Researcher: The target is a putative DsbA family dithiol-disulfide isomerase from Rhodobacterales: MKSPVLTIDFFHDAVCGWCFVMSPKLRKLAAEFPIRVRHRTFVLQDSPAKLAATFGSAEKAKSVILGHWERCAEHDEGGRINVEGMRRQRFPYPTGLLNAKACKAAELQAGDARHWDYFDAVQVAHLTENRNIADETALLDAALSCGLDAGRLRKDMHSAEVAQLVSRDRQLAASWRISAVPTLAVSGGKWQLRHGSLSQMRAELALFVSYEQA

The starting nanobody, numbered sequentially like the target, is: QVQLVESGGGPVEAGGSLRLSCAASGRTFSIYSMAWFRQAPGKEREFLSVLDLGFGDKSIADSVKGRFTMSRDPAKITVYLQMNGLKPEDTAVYYCAAAPSHNWYFPKYGKGYADWGQGTQVTVSS

Backbone model:
């Protein structure tokens, strides 16, 4: 049993393919090093209208982002990312506000570890199964897959309490000048652990742990 | 927020070699990719090479493949461009650039690079 030496705040949005590539590597590192992982919801785009405005159209947004998925897939061990499956879907590329609230509802129900399990399940629904994670049904199915109480999650994800928790994470990101995901903020944002290969991340994390022990 | 400083340029004979360096400072944890470009007088800026700092994978332009090699210092945010077999047509200002993304789709055209160095002159004499 290891007492944590440092805390990593993992800022994520379930729509992000790089978060999907990174999450299993971070789990492996959390088993190897005395770290605590806290989960912070980050919302890349608040709404379909905002997404469309940012990219010029819903069609352009999906096309550009699936190009990013192709690069994610190059670094995704196990071949979990289904780019062509998502390209064939009729729904527009989803935005992250509702799934961020669902992640906080999972955290409220069962703590940080279950937030992480739930986030990963939502990402499987998104990147592997190509379901619409802007759809509440997909989010509730993810809760069931994690052994969470889906009825409670549905109620909590629409609550003022959860909205406030998401807002606090977004305020924290702004105060730490975090503008992208995934971001691994180390020791209250003093450093960031760069996403990359497992070996590169392990080497950098070992340095940060050594700094805190010194 | 990120500062990039190129060095290692200068005059060199045709057939010679140079090693350019680019050191990053400031908010360097926000850098995911670093690239080299060059611009000869009267020409458009040309992409040469990009390296992903997290994954280590690279891409290099066909025009310099086999002669130029990009690498990094494993201990710090510094990248290098080793240039061998230099020709008078390699004469240009060489620029280092940094991007906050693993996504390379647009780096070849300079889009997506948030930070640029001031450049270092390479002059290849015949």
């Amino acid at each position: 049993m290891k007492s944590p030496v440092l805390t990593i705040d993992f800022f994520h949005d379930a729509v992000c393919g790089w978060c999907f590539v990174m999450s299993p590597k971070l789990r492996k590192l959390a088993a190897e090093f005395p770290i605590r992982v806290r989960h912070r919801t980050f919302v890349l785009q608040d709404s379909p209208a905002k997404l469309a405005a940012t990219f010029g159209s819903a069609e352009k947004a999906k096309s550009v982002i699936l190009g990013h998925w192709e690069r994610c897939a190059e670094h995704d061990e196990g071949g979990r990312i289904n780019v062509e499956g998502m390209r064939r879907q009729r729904f527009p590329y989803p935005t992250g506000l509702l799934n961020a609230k669902a992640c906080k509802a999972a955290e409220l129900q069962a703590g940080d570890a279950r937030h992480w399990d739930y986030f990963d399940a939502v990402q499987v629904a998104h990147l592997t199964e190509n379901r619409n994670i802007a759809d509440e049904t997909a989010l509730l199915d993810a809760a069931l897959s994690c052994g969470l109480d889906a009825g409670r999650l549905r109620k909590d994800m629409h609550s003022a309490e959860v909205a406030q928790l998401v807002s606090r994470d977004r305020q924290l990101a702004a105060s730490w000048r975090i503008s992208a995901v995934p971001t691994l903020a180390v020791s209250g944002g003093k450093w960031q652990l760069r996403h990359g290969s497992l070996s590169q991340m392990r080497a950098e994390l070992a340095l940060f742990v050594s700094y805190e022990q010194a | 927020q990120v500062q990039l400083v190129e060095s290692g340029g200068g005059p060199v004979e045709a057939g010679g070699s140079l090693r350019l360096s680019c050191a990053a400072s400031g908010r360097t944890f926000s850098i995911y990719s670093m690239a080299w470009f060059r611009q000869a007088p009267g020409k458009e800026r040309e992409f040469l090479s990009v390296l992903d700092l997290g994954f280590g994978d690279k891409s290099i332009a066909d025009s310099v493949k086999g002669r130029f090699t990009m690498s990094r210092d494993p201990a710090k945010i510094t990248v290098y461009l080793q240039m061998n077999g230099l020709k008078p047509e390699d004469t240009a200002v060489y620029y280092c650039a940094a991007a906050p993304s693993h996504n390379w789709y647009f780096p070849k055209y300079g889009k997506g690079y948030a930070d640029w160095g001031q450049g270092t002159q390479v002059t290849v004499s015949s």

Modeller: Every structure here, and every gain, loss or tie in binding, is a computational estimate rather than a measurement.

Researcher: Would swapping D to G at position 52 and D to P at position 57, both in CDR2, strengthen or weaken the nanobody's hold on the target?

Modeller: Weaken it, by prediction. Both aspartates form salt bridges with the target's R71, and D57 also hydrogen-bonds to its H75. Glycine makes no steady contact, proline only grazes R71, and the pose shifts. Losing the charge pairing may contribute, as may the altered loop flexibility.

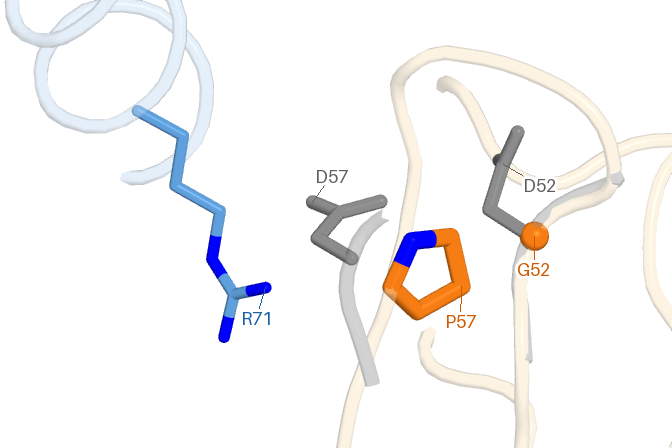
D to G at 52 and D to P at 57 near target R71, with the old binder laid onto the new pose, old side chains gray, new ones orange and target residues blue. In every panel, a dashed line is a polar contact in that particular model; the description keeps to bonds found in a majority of the models.

Researcher: How would you classify F to Y at position 29 with D to L at position 57?

Modeller: Strongly affinity-reducing in the model, with no reliable pose. In the baseline, still the starting design, F29 of CDR1 rests on the target's Q192. This mutant adds a hydroxyl there and removes the acid facing target R71; either could be responsible.

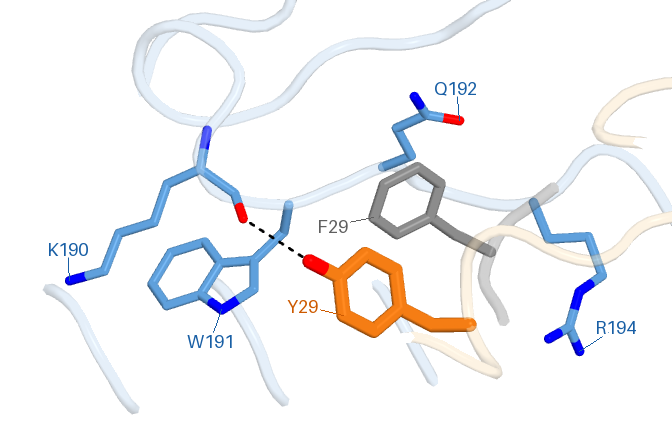
F to Y at 29, with target K190, W191, Q192 and R194.

Researcher: I need something at least as good as the baseline. Does H to L at position 102 clear that bar?

Modeller: No, it is predicted to fall far short, with no convincing placement on the target. H102 in CDR3 packs against the target's W18 and H195, hydrogen-bonds to H195, and reaches target R71 through its backbone. Leucine offers neither a flat ring nor side-chain hydrogen bonds, which this site probably needs.

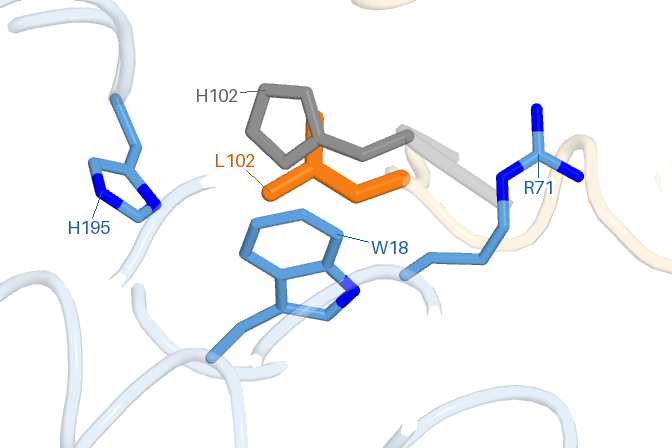
H to L at 102, with target W18, R71 and H195.

Researcher: Would Y to I at position 32 with D to V at position 57 help or hurt?

Modeller: Neither, by prediction, so the baseline stays. Y32 lies against the target's R194 and H195, while isoleucine keeps only R194. Valine gives up the salt bridge to target R71 and just brushes target H75, and the binder's D52, H102 and W104 also lose contacts with R71. New packing on the target's R177, A180 and W191 may compensate, so the salt bridges appear dispensable in this setting.

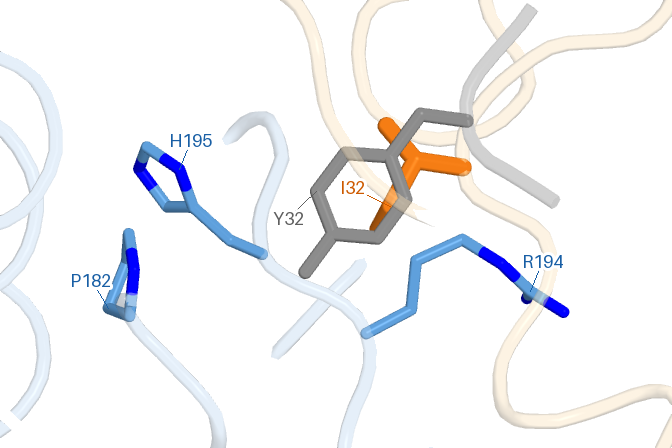
Y to I at 32, with target P182, R194 and H195.

Researcher: Is I to M at position 31 with H to F at position 102 enhancing, reducing or neutral?

Modeller: Predicted affinity drops sharply, and the pose is uncertain. I31 hydrogen-bonds to the target's R194 through its backbone, which methionine could also do in principle. Phenylalanine keeps a ring at 102 but lacks histidine's nitrogens, a plausible cause, though the swaps aren't separated.

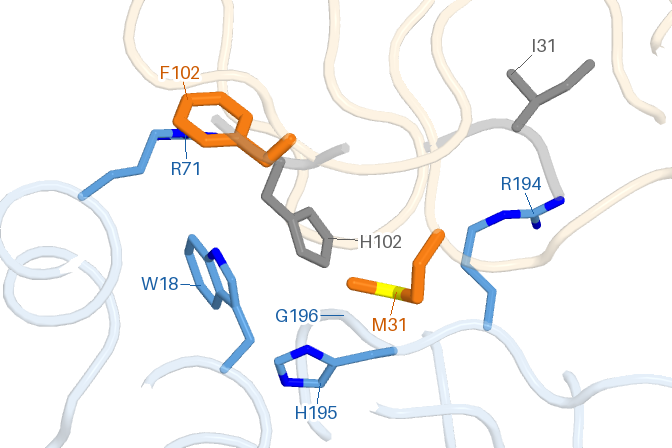
I to M at 31 and H to F at 102, laid onto the earlier design's pose, with target W18, R71, R194 and H195.

Researcher: Does L to Q at position 53 with H to M at position 102 hold up to the baseline?

Modeller: No, it is expected to bind far less well, with no dependable pose. L53 only skims the target's R194 and Q200. Methionine cannot reproduce the ring and polar contacts of H102, which I suspect matters more, although glutamine may contribute.

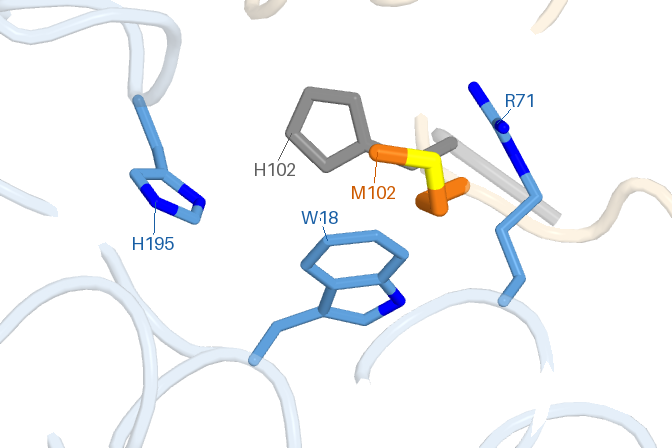
H to M at 102, laid onto the earlier design's pose, with target W18, R71 and H195.

Researcher: Would G to K at position 54 improve or weaken binding?

Modeller: Weaken it greatly, in the prediction, leaving no credible pose. G54 makes a backbone-to-backbone hydrogen bond with the target's S197, so the chains run close here. A long lysine may not fit, and its charge may be unwelcome near target R194.

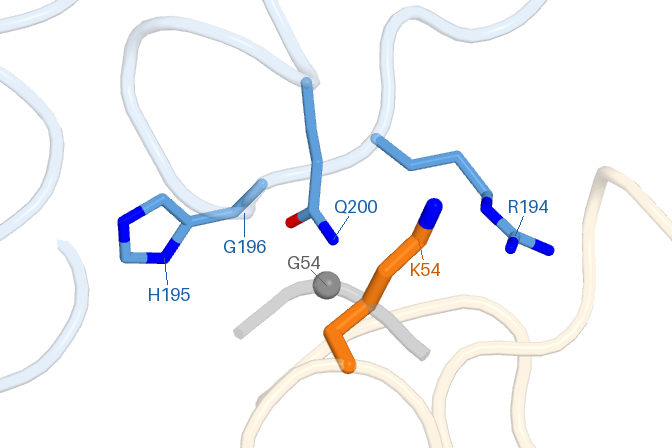
G to K at 54, with target R194, H195, G196 and Q200.

Researcher: Which class fits F to L at position 29 with D to G at position 57?

Modeller: Strongly affinity-reducing, as computed, without a settled pose. Leucine replaces the flat ring lying on target Q192. Glycine removes the side chain that engages target R71 and H75, and may loosen CDR2. Their shares of the loss are unknown.

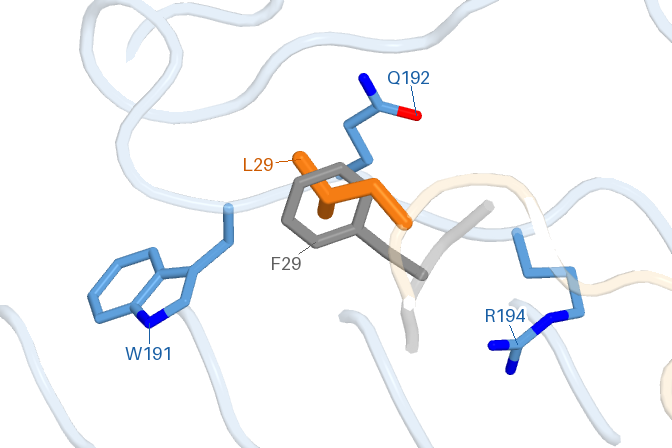
F to L at 29, laid onto the earlier design's pose, with target W191, Q192 and R194.

Researcher: Does H to P at position 102 with N to D at position 103 meet the bar?

Modeller: No, the prediction is far below it, and the pose is unreliable. Proline removes the histidine ring and constrains the CDR3 backbone. N103 hydrogen-bonds to the target's W18 and H68, and aspartate has a similar shape with added charge. Its own effect can't be read from this pair.

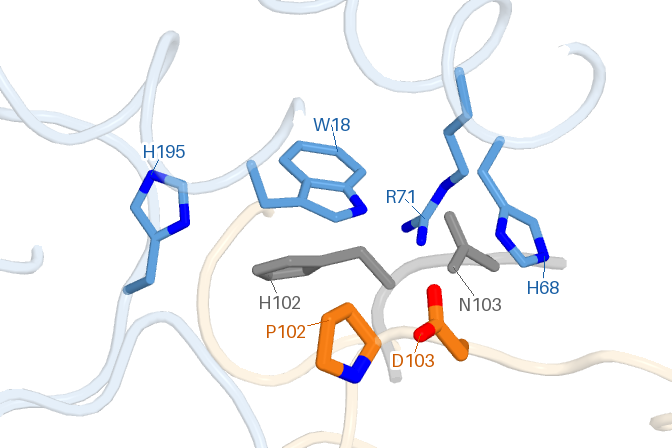
H to P at 102 and N to D at 103, with target W18, H68, R71 and H195.

Researcher: Is the binder better or worse off with I to L at position 31 and F to L at position 55?

Modeller: Much worse, the model suggests, with no trustworthy pose. The binder's F55 nestles among the target's W18, H75, H195, G196 and S197. Leucine probably fills that space less well than an aromatic ring, though the change in branching at 31 could also count.

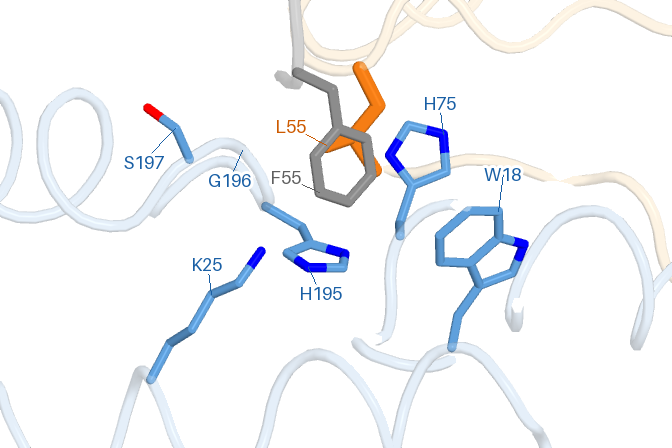
F to L at binder position 55, with target W18, H75, H195, G196 and S197.

Researcher: How do you class G to W at position 54 with N to R at position 103?

Modeller: As heavily reducing predicted affinity; no clear pose emerges. Tryptophan adds bulk where the binder's backbone approaches target S197. Arginine replaces a short partner for target W18 and H68 with a long positive one near target R71. Crowding or repulsion could explain it.

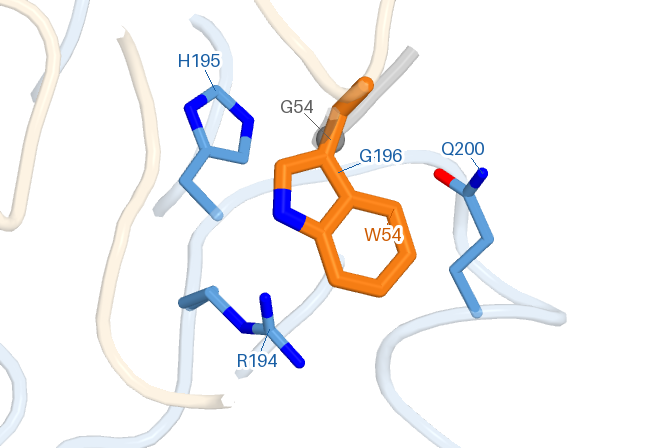
G to W at 54, with target R194, H195, G196 and Q200.

Researcher: Is L to I at position 53 with F to G at position 55 at least as good as the baseline?

Modeller: No, it is modelled as far weaker, with no firm pose. The swap at 53 is chemically mild and at the interface's edge. Glycine removes the entire ring packed against the target's W18 and H195, making it the likelier cause.

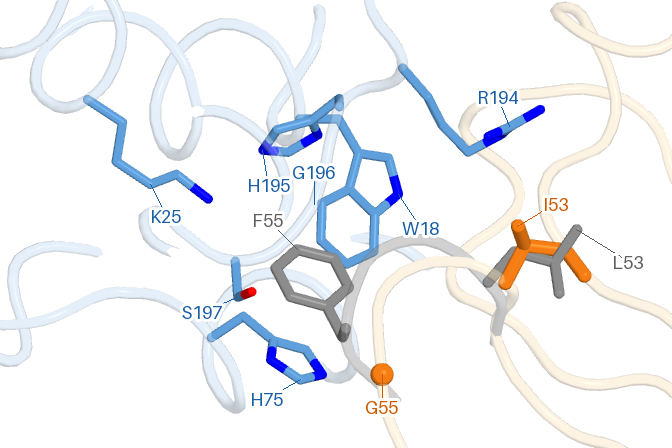
L to I at 53 and F to G at 55, laid onto the earlier design's pose, with target W18, H75, R194 and H195.

Researcher: Would the nanobody grip the target more or less tightly with L to Y at position 53?

Modeller: Less tightly, according to the prediction. Tyrosine makes only glancing contact with the target's R194 and Q200, just as leucine does, and the binder's F29 even gains packing on target W191. The contacts don't explain the decline.

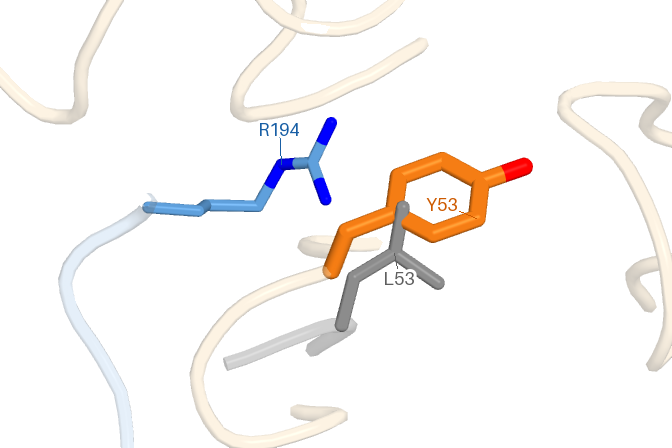
L to Y at 53, with target R194.

Researcher: Enhancing, reducing or neutral for F to M at position 29 with D to G at position 57?

Modeller: Severely reducing in the model, with the pose unresolved. Flexible methionine replaces the ring on target Q192, and the acid facing target R71 disappears. Every swap at 29 so far comes paired with one at 57, so phenylalanine's importance remains unproven.

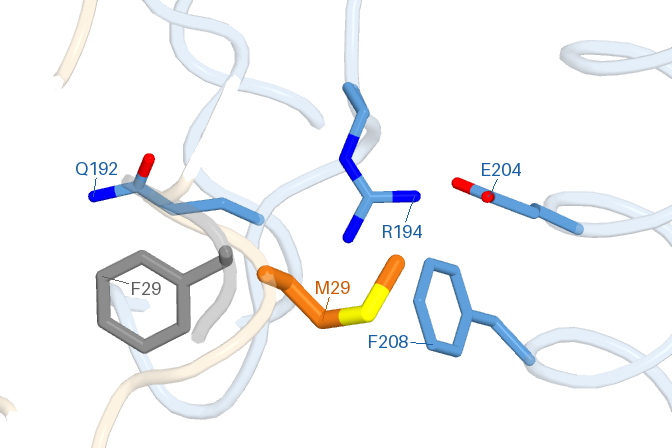
F to M at 29, with target Q192, R194, E204 and F208.

Researcher: Does I to L at position 31 with D to I at position 52 reach the baseline?

Modeller: No, it is predicted to miss by a wide margin, with no secure pose. Isoleucine at 52 puts a hydrocarbon where aspartate pairs with target R71. Position 31 meets target R194 through its backbone, so any harm from leucine may come through loop shape.

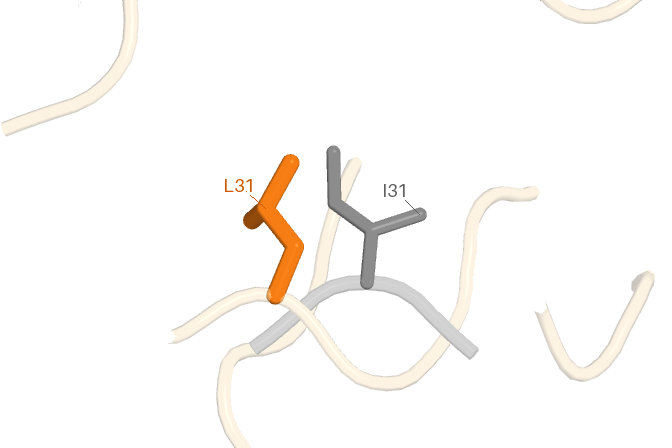
I to L at 31, with no target residue close enough to be drawn.

Researcher: Would G to A at position 54 with N to D at position 103 help or hurt?

Modeller: Help greatly, by prediction, and this mutant becomes the baseline. The backbone at 54 now hydrogen-bonds to the target's Q200 instead of S197. D103 keeps the hydrogen bond to target W18 and the packing on H68. The binder's W104 gains a backbone hydrogen bond to target H68, its Y105 packs on the target's F55, and its F29 reaches target W191, while some contacts around target R194 to S197 go. A small methyl may steady CDR2, and an acid may suit the vicinity of target R71, but neither swap can claim the credit alone. The earlier loss with D103 now looks more attributable to the proline beside it.

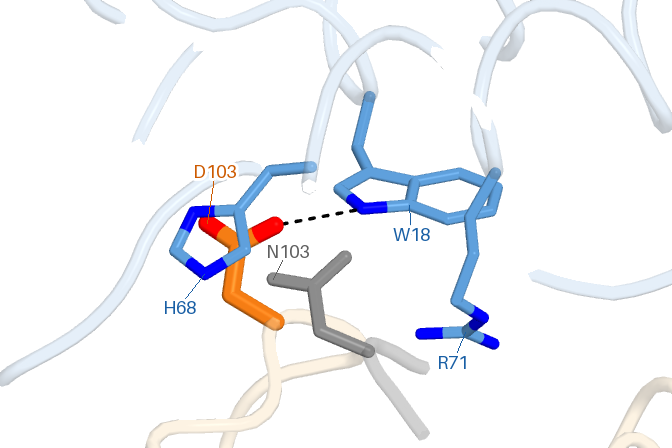
N to D at 103, with target W18, H68 and R71.

Researcher: On that baseline, how would you classify Y to Q at position 32?

Modeller: Affinity-enhancing in the model, so it is carried forward too. Tyrosine here packs on the target's H195 and hydrogen-bonds to its backbone. Glutamine keeps that bond and packs on target R194 instead. The binder's R27 gains a hydrogen bond to the backbone of target G189 and its Y105 reaches target V64, though W104 loses its bond to target H68. A slimmer polar side chain may let the loops settle better.

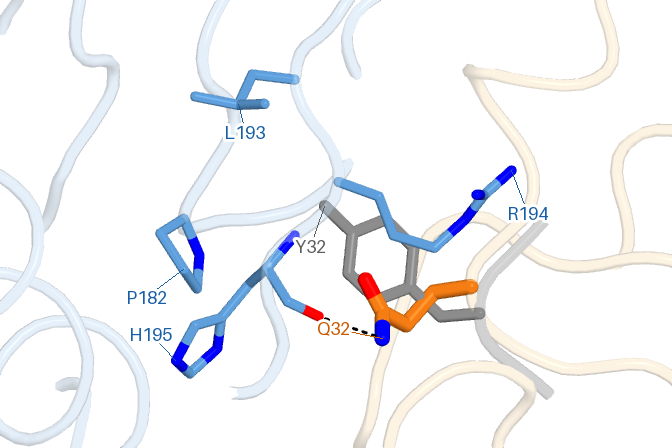
Y to Q at 32, with target P182, L193, R194 and H195.

Researcher: Does F to L at position 106 clear the bar now?

Modeller: Yes, it roughly matches the baseline in predicted binding, but doesn't replace it. F106 in CDR3 packs on the target's T54 and F55, whereas leucine only grazes T54. That packing apparently contributes little.

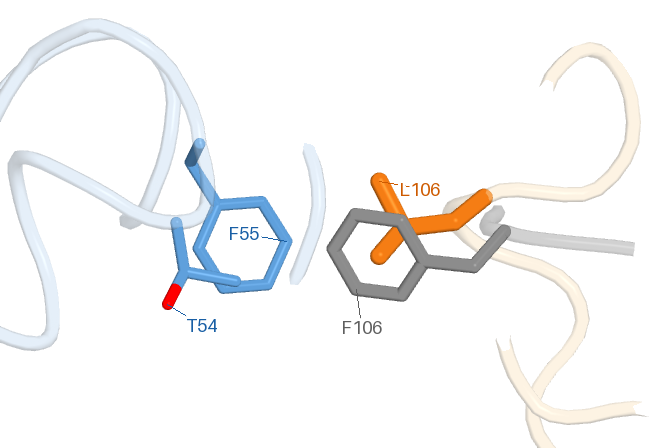
F to L at 106, with target T54 and F55.

Researcher: Which design is best overall?

Modeller: The one with Y to Q at position 32, G to A at position 54 and N to D at position 103. It has a confidently modelled interface and far better predicted binding than the start: QVQLVESGGGPVEAGGSLRLSCAASGRTFSIQSMAWFRQAPGKEREFLSVLDLAFGDKSIADSVKGRFTMSRDPAKITVYLQMNGLKPEDTAVYYCAAAPSHDWYFPKYGKGYADWGQGTQVTVSS

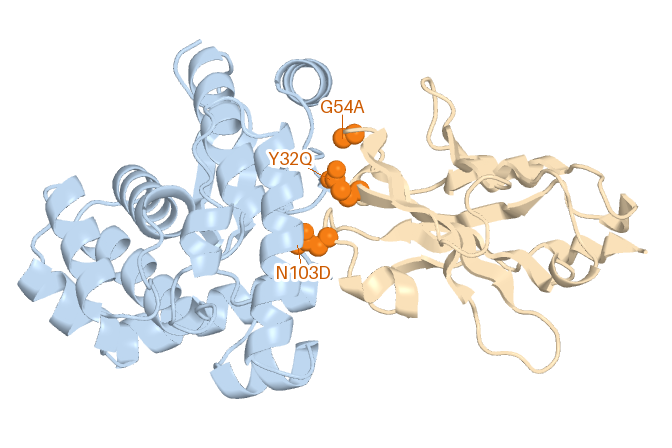
The final complex, with the target pale blue, the binder pale orange and the side chains that differ from the start as orange spheres.

Researcher: What does this target want from a binder?

Modeller: The predictions favor a histidine at binder position 102 and a phenylalanine at 55, both against the target's W18 and H195. The evidence is firmer for histidine, since 55 only changes in pairs. They favor glutamine at 32, bonding to the backbone of target H195, and small alanine at 54 together with aspartate at 103, the latter beside target W18 and H68. The binder's F29 and I31 look worth keeping along target W191 to R194, as do its D52 and D57 facing target R71, although one mutant loses those salt bridges at no apparent net cost. Position 106 tolerates leucine. The predictions argue against long or bulky side chains at 54, nonpolar replacements at 102 and tyrosine at 53.